User: A phenylalanine on one of the target's loops, followed by a proline and a histidine, is the landmark of this site. The target is a DUF1854 domain-containing protein from Paenibacillaceae, and the starting design is a 64-residue minibinder.

Target: MELIYLTQDNAQFWETEGHLLAVRVQEEEYPVVYLHCSFPHTSKEEYISVRTSENAEVGLIRCLSAFPEETAELLRKHMRLRYFAPSIERILEIKEEFGYSFWSVETSAGLCRFTVGRGTNVRMVSSKKVLITDVDGNRFQIEDISNLSAKEYRMLEMFL

Starting design: MKKFEEYNEEYFYKEYFEKLLEYYREEFGEDPNDEFMEMAFYRYLDGYSPEQVLEAYIRYLKAQ

Backbone model:
């Protein structure tokens, strides 16, 4: 639709009790939004698309400097959760219960435990890479699926 | 950071990458630069089609 540039004057962000990002733009409240960075490595605080779970754009942040430091830090947190994904080096265990799966993995950042919900939250994004998104929106990646042991691959395979 | 020449089928499904290159070349008459490839890869991970990536990049250029 129409491009809306978001600033502290027309947009208020907060974190929900479930640790998701919400925003009110003028009179419209969006209970869950995601930050789609344009250049996560080279210009990480510029041209950030704020989008719904249906991938509809709520608005565009030209730069985080358009917001007070408290808001900017909240937005940085959610960008890190989305784009600074630890690389999974080993899959220790995946347990399933009631449509959820509970993962224990070793990563470049240490041992991680997280929950993956229903849907397309585990997907092959190329011939080698798998992207995993947990229920809190944190992203994890397997850089090269061919490096997994046969046991690990069998645990993962059912989700692909 | 990553140069255009370093992208391959380890980063994109082949058919997607071919369309991405086709659309960029049709629009700009040259191979993609590194800036476009950074946006393209991360938008691809976010589920964008090649057309949507190109449109997002054109919008970014117009906003400069």
């Amino acid at each position: 639709m129409e491009l809306i540039y978001l600033t502290q004057d027309n947009a208020q962000f907060w974190e929900t009790e479930g640790h998701l990002l919400a925003v009110r733009v003028q009179e419209e409240e969006y209970p869950v939004v995601y930050l789609h960075c344009s250049f996560p490595h080279t210009s990480k605080e510029e041209y950030i698309s704020v989008r719904t779970s249906e991938n509809a754009e709520v608005g565009l942040i030209r730069c985080l400097s358009a917001f007070p430091e408290e808001t900017a830090e909240l937005l940085r947190k959610h960008m890190r959760l989305r784009y600074f994904a630890p690389s999974i080096e080993r899959i220790l265990e995946i347990k399933e219960e009631f449509g959820y799966s509970f993962w224990s993995v070793e990563t470049s950042a240490g041992l991680c435990r997280f929950t993956v919900g229903r849907g397309t939250n585990v997907r092959m994004v190329s011939s080698k890479k798998v992207l995993i998104t947990d229920v809190d929106g944190n992203r994890f990646q397997i850089e090269d699926i061919s490096n997994l042991s046969a046991k690990e691959y069998r645990m993962l395979e059912m989700f692909l | 950071m990553k140069k255009f020449e370093e992208y391959n089928e380890e980063y994109f499904y082949k058919e997607y990458f071919e369309k991405l290159l086709e659309y960029y070349r049709e629009e700009f008459g040259e191979d993609p630069n590194d800036e476009f490839m950074e946006m393209a890869f991360y938008r691809y991970l976010d589920g964008y089609s090649p057309e949507q990536v190109l449109e997002a990049y054109i919008r970014y250029l117009k906003a400069q």

How do they meet?

Reply: That landmark is the target's Phe39. The binder's second helix lies along its loop, the third helix reaches the target's Tyr47 and Glu57, and the first lies near the target's Ser126. Every structure and every effect on binding described here is a computed prediction, not a measurement.

User: What happens with R43G, L45H, G47N and A63L together?

Reply: The variant ranks far worse, and its position on the target is uncertain. In the starting design, the binder's Arg43 hydrogen-bonds to the target's Ser38, Leu45 rests on the target's Val125, Gly47 grazes its Arg123, and Ala63 sits against its Tyr47. Glycine may loosen the second helix and leucine may crowd position 63, but no single mutation can be blamed.

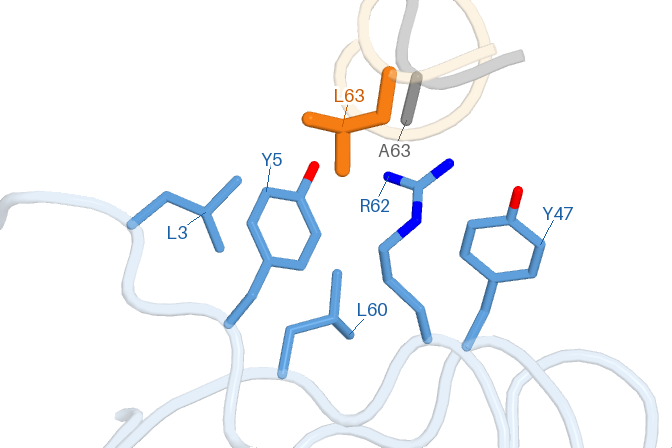
A63L overlaid on the earlier pose near the target's Tyr47 and Arg62, with the old side chain gray, the new one orange and target residues blue. Each close-up shows one of several predicted models, with close polar atoms joined by dashes; some don't hold up in repeat predictions, and the text doesn't count them.

User: And Y48F alone?

Reply: Predicted affinity falls sharply, with no reliable placement of the binder. Its Tyr48, in a loop, lies against the target's His36 and Arg51 and hydrogen-bonds to both. Phenylalanine keeps the ring but lacks the hydroxyl, which suggests that this polar patch needs a hydrogen-bonding partner.

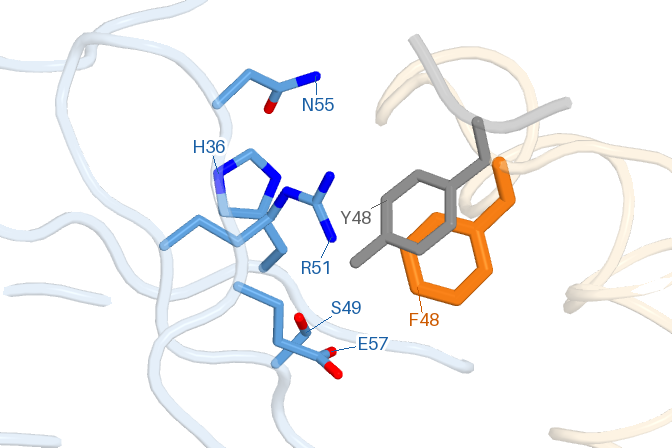
Y48F beside the target's His36, Arg51 and Asn55.

User: What about F12L, M39H, R43E and A63F?

Reply: Predicted binding is greatly reduced, and no dependable complex emerges. The binder's Met39 lies against the target's Ser38 and Phe39, where histidine would be more polar and less flexible. The step also reverses the binder's charge at 43, enlarges its Ala63 and shrinks its Phe12, so the causes cannot be separated.

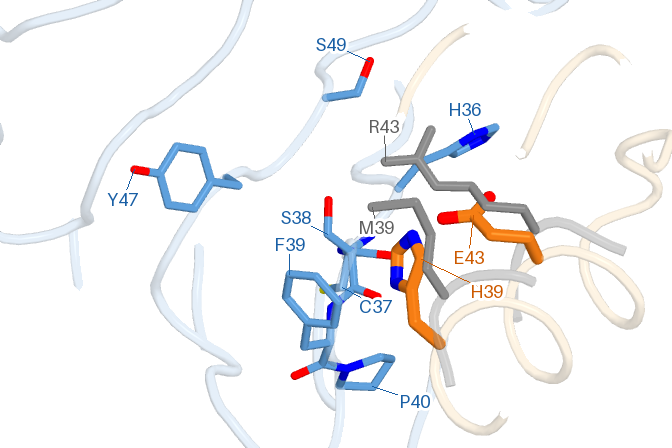
R43E and M39H overlaid on the earlier pose near the target's His36, Ser38 and Phe39.

User: How does Y11F fare?

Reply: It ranks far worse, leaving the binding geometry unresolved. The binder's Tyr11, in the first helix, leans on the target's Lys129 without a hydrogen bond. Phenylalanine could presumably do the same, so the contacts don't explain the loss.

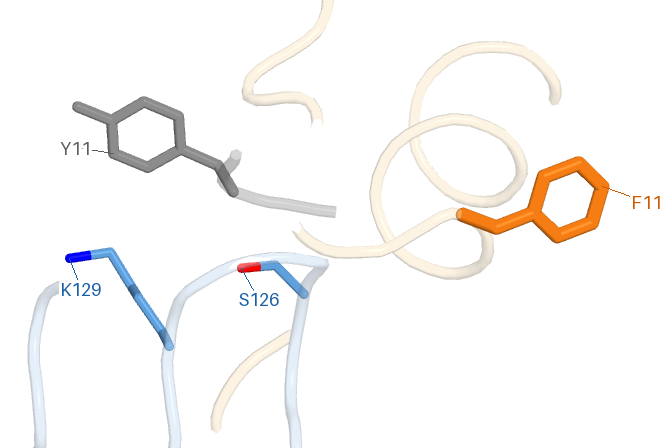
Y11F overlaid on the earlier pose near the target's Ser126 and Lys129.

User: What does R59Y do?

Reply: Predicted affinity falls steeply, and the binder has no clear position. Its Arg59, in the third helix, touches the target's Leu3 and forms a salt bridge with Glu57. Tyrosine could cover a leucine but has no positive charge, so losing the bridge is a plausible cause.

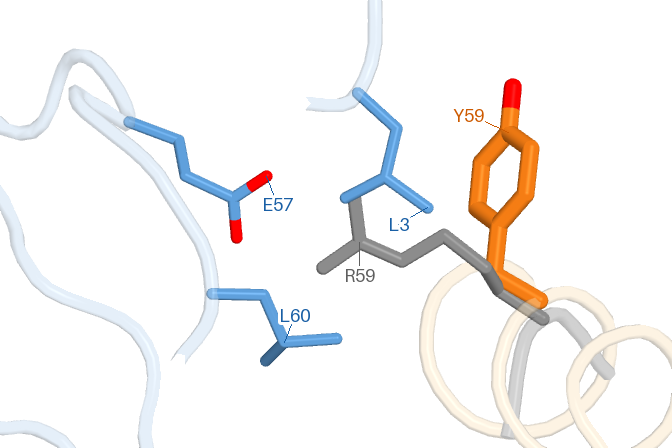
R59Y overlaid on the earlier pose near the target's Leu3 and Glu57.

User: And A63N?

Reply: This ranks far worse, with no trustworthy arrangement of the chains. The binder's Ala63 fits against the target's Tyr47 while its backbone hydrogen-bonds to the target's Arg62. Leucine and phenylalanine here also appeared in much poorer variants, though with other mutations, so the spot may suit only a small side chain.

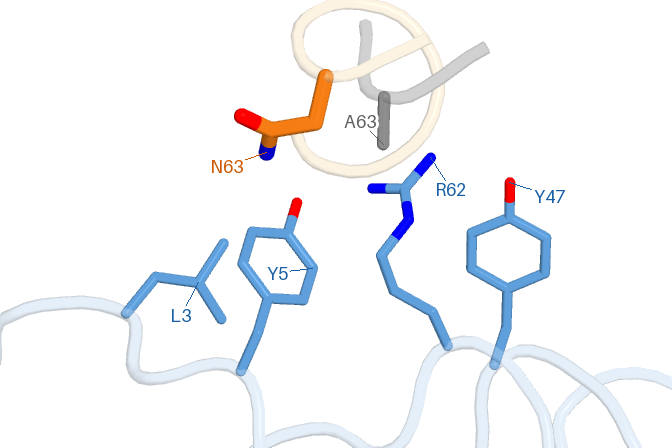
A63N overlaid on the earlier pose near the target's Tyr47 and Arg62.

User: What comes of F12I?

Reply: Predicted binding is much reduced, and the docking is uncertain. The binder's Phe12 only brushes the target's Val125 and Ser126, too little contact to explain this. Its ring may instead support the binder's own fold.

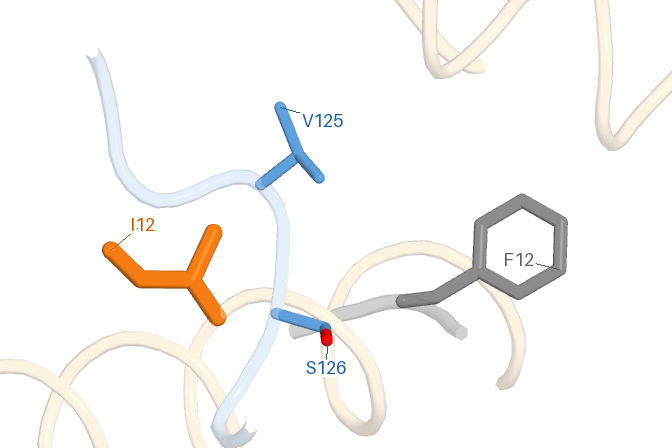
F12I overlaid on the earlier pose near the target's Val125 and Ser126.

User: And F12D, at the same position?

Reply: It also ranks far worse, without a reliable complex. Aspartate replaces the binder's hydrophobic ring with a short, charged group. Since isoleucine fares badly too, the ring's size or shape may matter beyond its hydrophobicity.

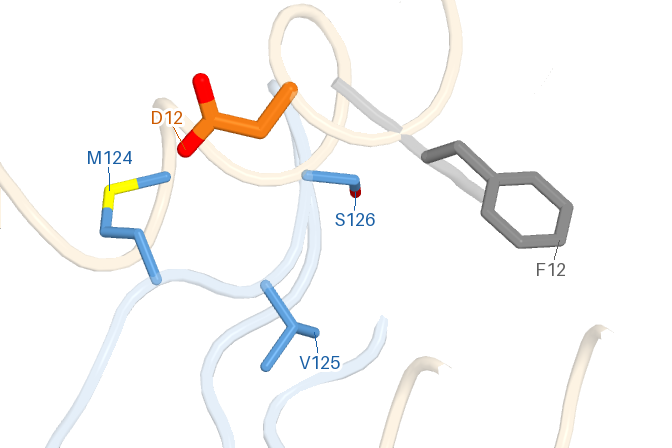
F12D overlaid on the earlier pose near the target's Met124, Val125 and Ser126.

User: What about R43F?

Reply: Predicted affinity falls a long way, and the binder's placement is unclear. Its Arg43 lies against the target's His36 and donates a hydrogen bond to Ser38. Phenylalanine removes a possible repulsion from the target's Arg51, but cannot donate that bond. Neither can the glycine or glutamate side chains tried earlier, so a long donor may be needed.

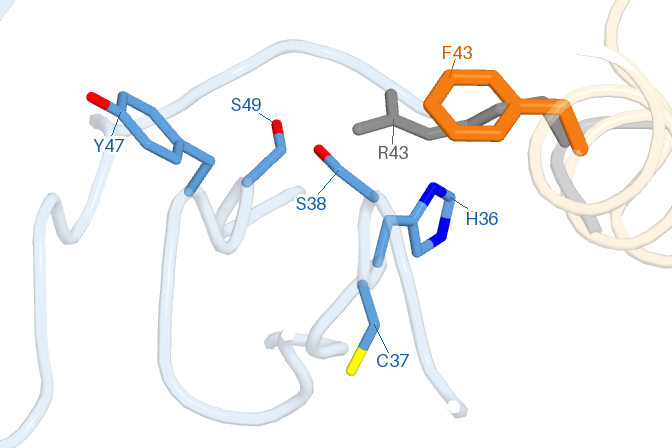
R43F overlaid on the earlier pose near the target's His36, Cys37 and Ser38.

User: How about Y11H?

Reply: The design ranks far worse, with no settled binding mode. Histidine offers the target's Lys129 a smaller, polar ring. Both replacements for the binder's Tyr11 do poorly, for reasons its modest contact leaves unclear.

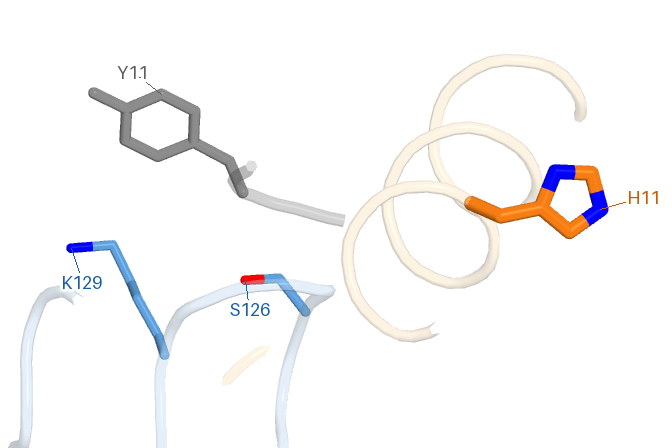
Y11H overlaid on the earlier pose near the target's Ser126 and Lys129.

User: What follows from E10N, D46M, R59P and A63L?

Reply: Predicted binding is heavily reduced, and the complex is poorly defined. The step removes charges that form salt bridges: the binder's Glu10 with the target's Lys128, Asp46 with its Arg82 and Arg139, and Arg59 with its Glu57. Proline may also distort the third helix, and position 63 grows again. Any of these could contribute, and the working design is still the starting one.

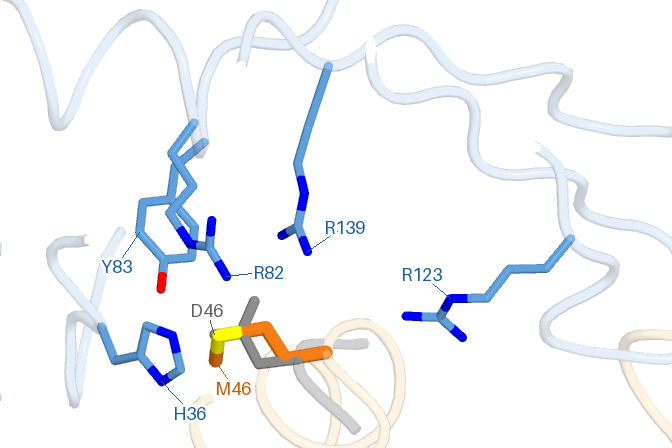
D46M overlaid on the earlier pose near the target's Arg82, Tyr83 and Arg139.

User: What does E35K do?

Reply: Predicted affinity rises. The binder's Glu35, in the second helix, simply lay against the target's Phe39. Lysine keeps that contact and hydrogen-bonds to the target's Thr42 and Ser43, probably because its long chain can follow the ring and still bring an amine to those residues. The binder's Tyr11 loses touch with the target's Lys129, so that contact seems dispensable. E35K enters the working design.

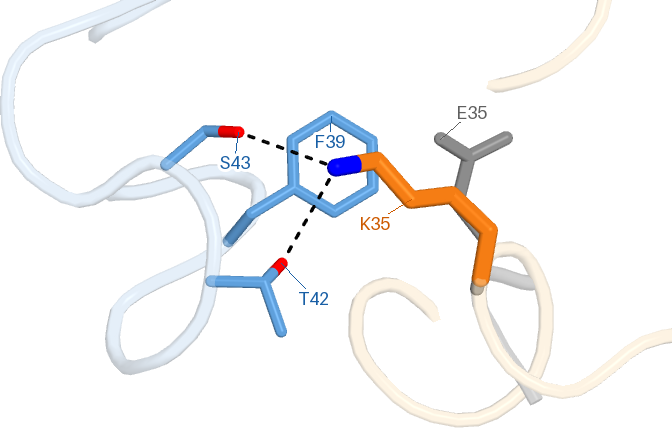
E35K beside the target's Phe39, Thr42 and Ser43.

User: And adding E10D, K19E, E27R and A56M?

Reply: That ranks better than the working design, and the binder shifts on the target. Its Glu10 had a salt bridge to the target's Lys128 and a backbone hydrogen bond to Ser126, whereas the shorter Asp10 rests on the target's Thr120. The binder's positions 19 and 27 make no lasting contact before or after, and Met56 just grazes the target's Arg51.

Elsewhere, the binder's Met1, Glu9 and Tyr13 lose contacts, while its Asp34 now meets the target's Ser126 and hydrogen-bonds to Ser127. That new attachment may explain the gain, though no one mutation can take the credit. All four are carried forward.

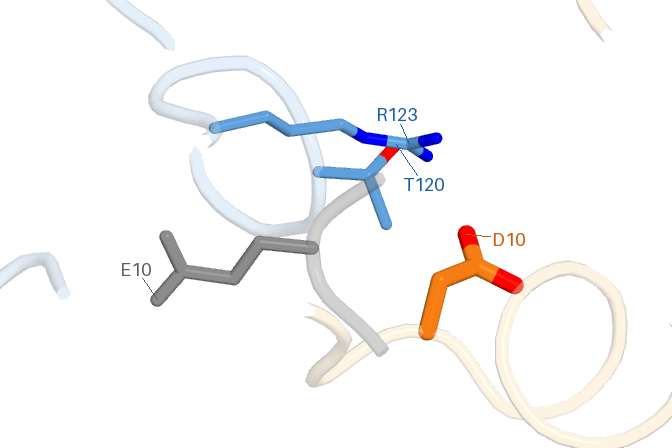
E10D near the target's Thr120 and Arg123, with the old binder overlaid on the new pose.

User: What about Y13E, K35A, D46E and Y48F?

Reply: Predicted binding is strongly reduced, and the binder moves again. Its Glu13 loses the contact tyrosine had with the target's Arg123. Ala35 still touches the target's Phe39 but gives up the bonds to Thr42 and Ser43. Glu46 trades the salt bridge with the target's Arg82 for hydrogen bonds to His36 and Tyr83. Phe48 stays against the target's His36, Arg51 and Asn55 without bonding to them.

The binder's Asp34 also lets go of the target's Ser126 and Ser127, while Met39 and Ala63 pick up contacts with its Ser38 and Tyr5, respectively. The lost polar pairings probably outweigh the additions, and the working design stands.

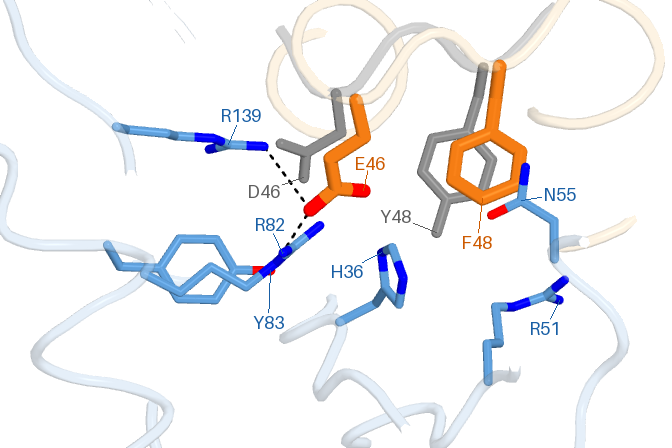
Y48F and D46E near the target's His36, Arg51 and Arg82, with the old binder overlaid on the new pose.

User: How do F41L, Y42N, D46I and Y60E fare?

Reply: They rank far worse, with no credible placement. The binder's Phe41 covers the target's Arg123, Val125 and Leu131. Tyr42 lies against the target's Pro40 and Tyr83 and hydrogen-bonds to His41, while Tyr60 meets the target's Phe39 and Tyr47. Replacing these rings and the binder's charged Asp46 probably strips away much of the interface, though each mutation's share is unknown.

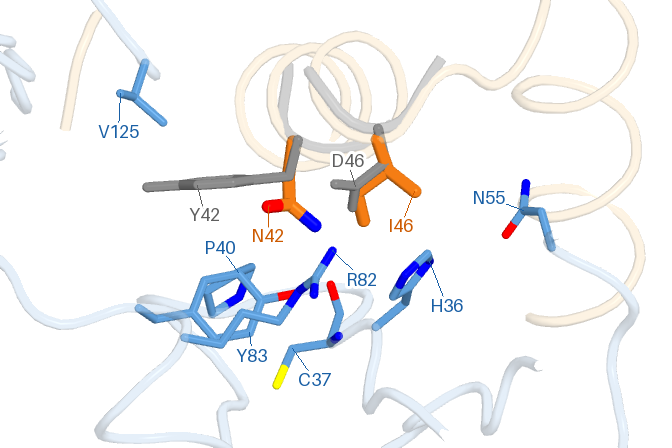
Y42N and D46I overlaid on the earlier pose near the target's Pro40, Arg82 and Tyr83.

User: And Y57W?

Reply: Predicted binding is improved. The binder's Tyr57, in the third helix, had no persistent contact with the target, but tryptophan reaches the target's Phe39. The larger ring probably helps bury that hydrophobic side chain. The binder's Glu6 also gains contact with the target's Arg118, and Y57W joins the working design.

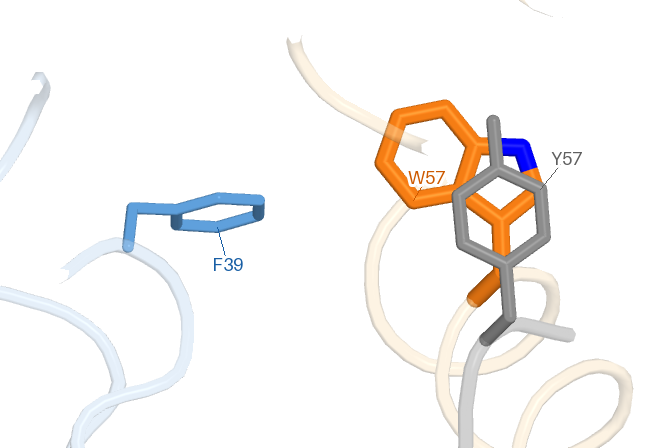
Y57W beside the target's Phe39.

User: Which design is best overall?

Reply: The one carrying E10D, K19E, E27R, E35K, A56M and Y57W. It ranks far better than the start, and its interface is predicted with confidence.

Final design: MKKFEEYNEDYFYKEYFEELLEYYRERFGEDPNDKFMEMAFYRYLDGYSPEQVLEMWIRYLKAQ

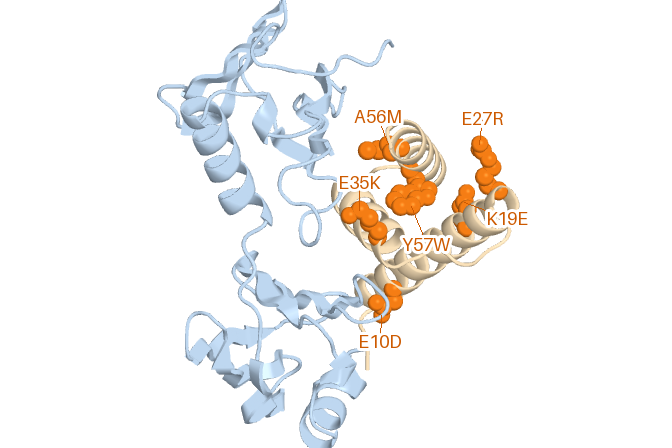
The whole final complex, with the target pale blue, the binder pale orange and side chains that differ from the start as orange spheres.

User: So what does this target want from a binder?

Reply: The predictions favor surrounding the target's Phe39 with long or aromatic side chains: the binder's Lys35, Glu38, Met39, Trp57 and Tyr60. Lys35 and Glu38 also hydrogen-bond to the loop around the target's Thr42. The binder's rings at 41 and 42 cover the target's Val125 and Pro40 regions, though they were changed only in combination.

Around that center, the predictions favor matched polar groups on the binder: a tyrosine hydroxyl at 48 for the target's His36, Arg51 and Asn55, arginine at 43 for its Cys37 backbone, and arginine at 59 for its Glu57. With less direct evidence, they support aspartates at 46 and 34 for the target's Arg82 and Ser127.

They argue against enlarging the binder's Ala63, replacing its Tyr11 or Phe12 despite their meager contacts, and trading its hydrogen bonds or salt bridges for purely hydrophobic side chains.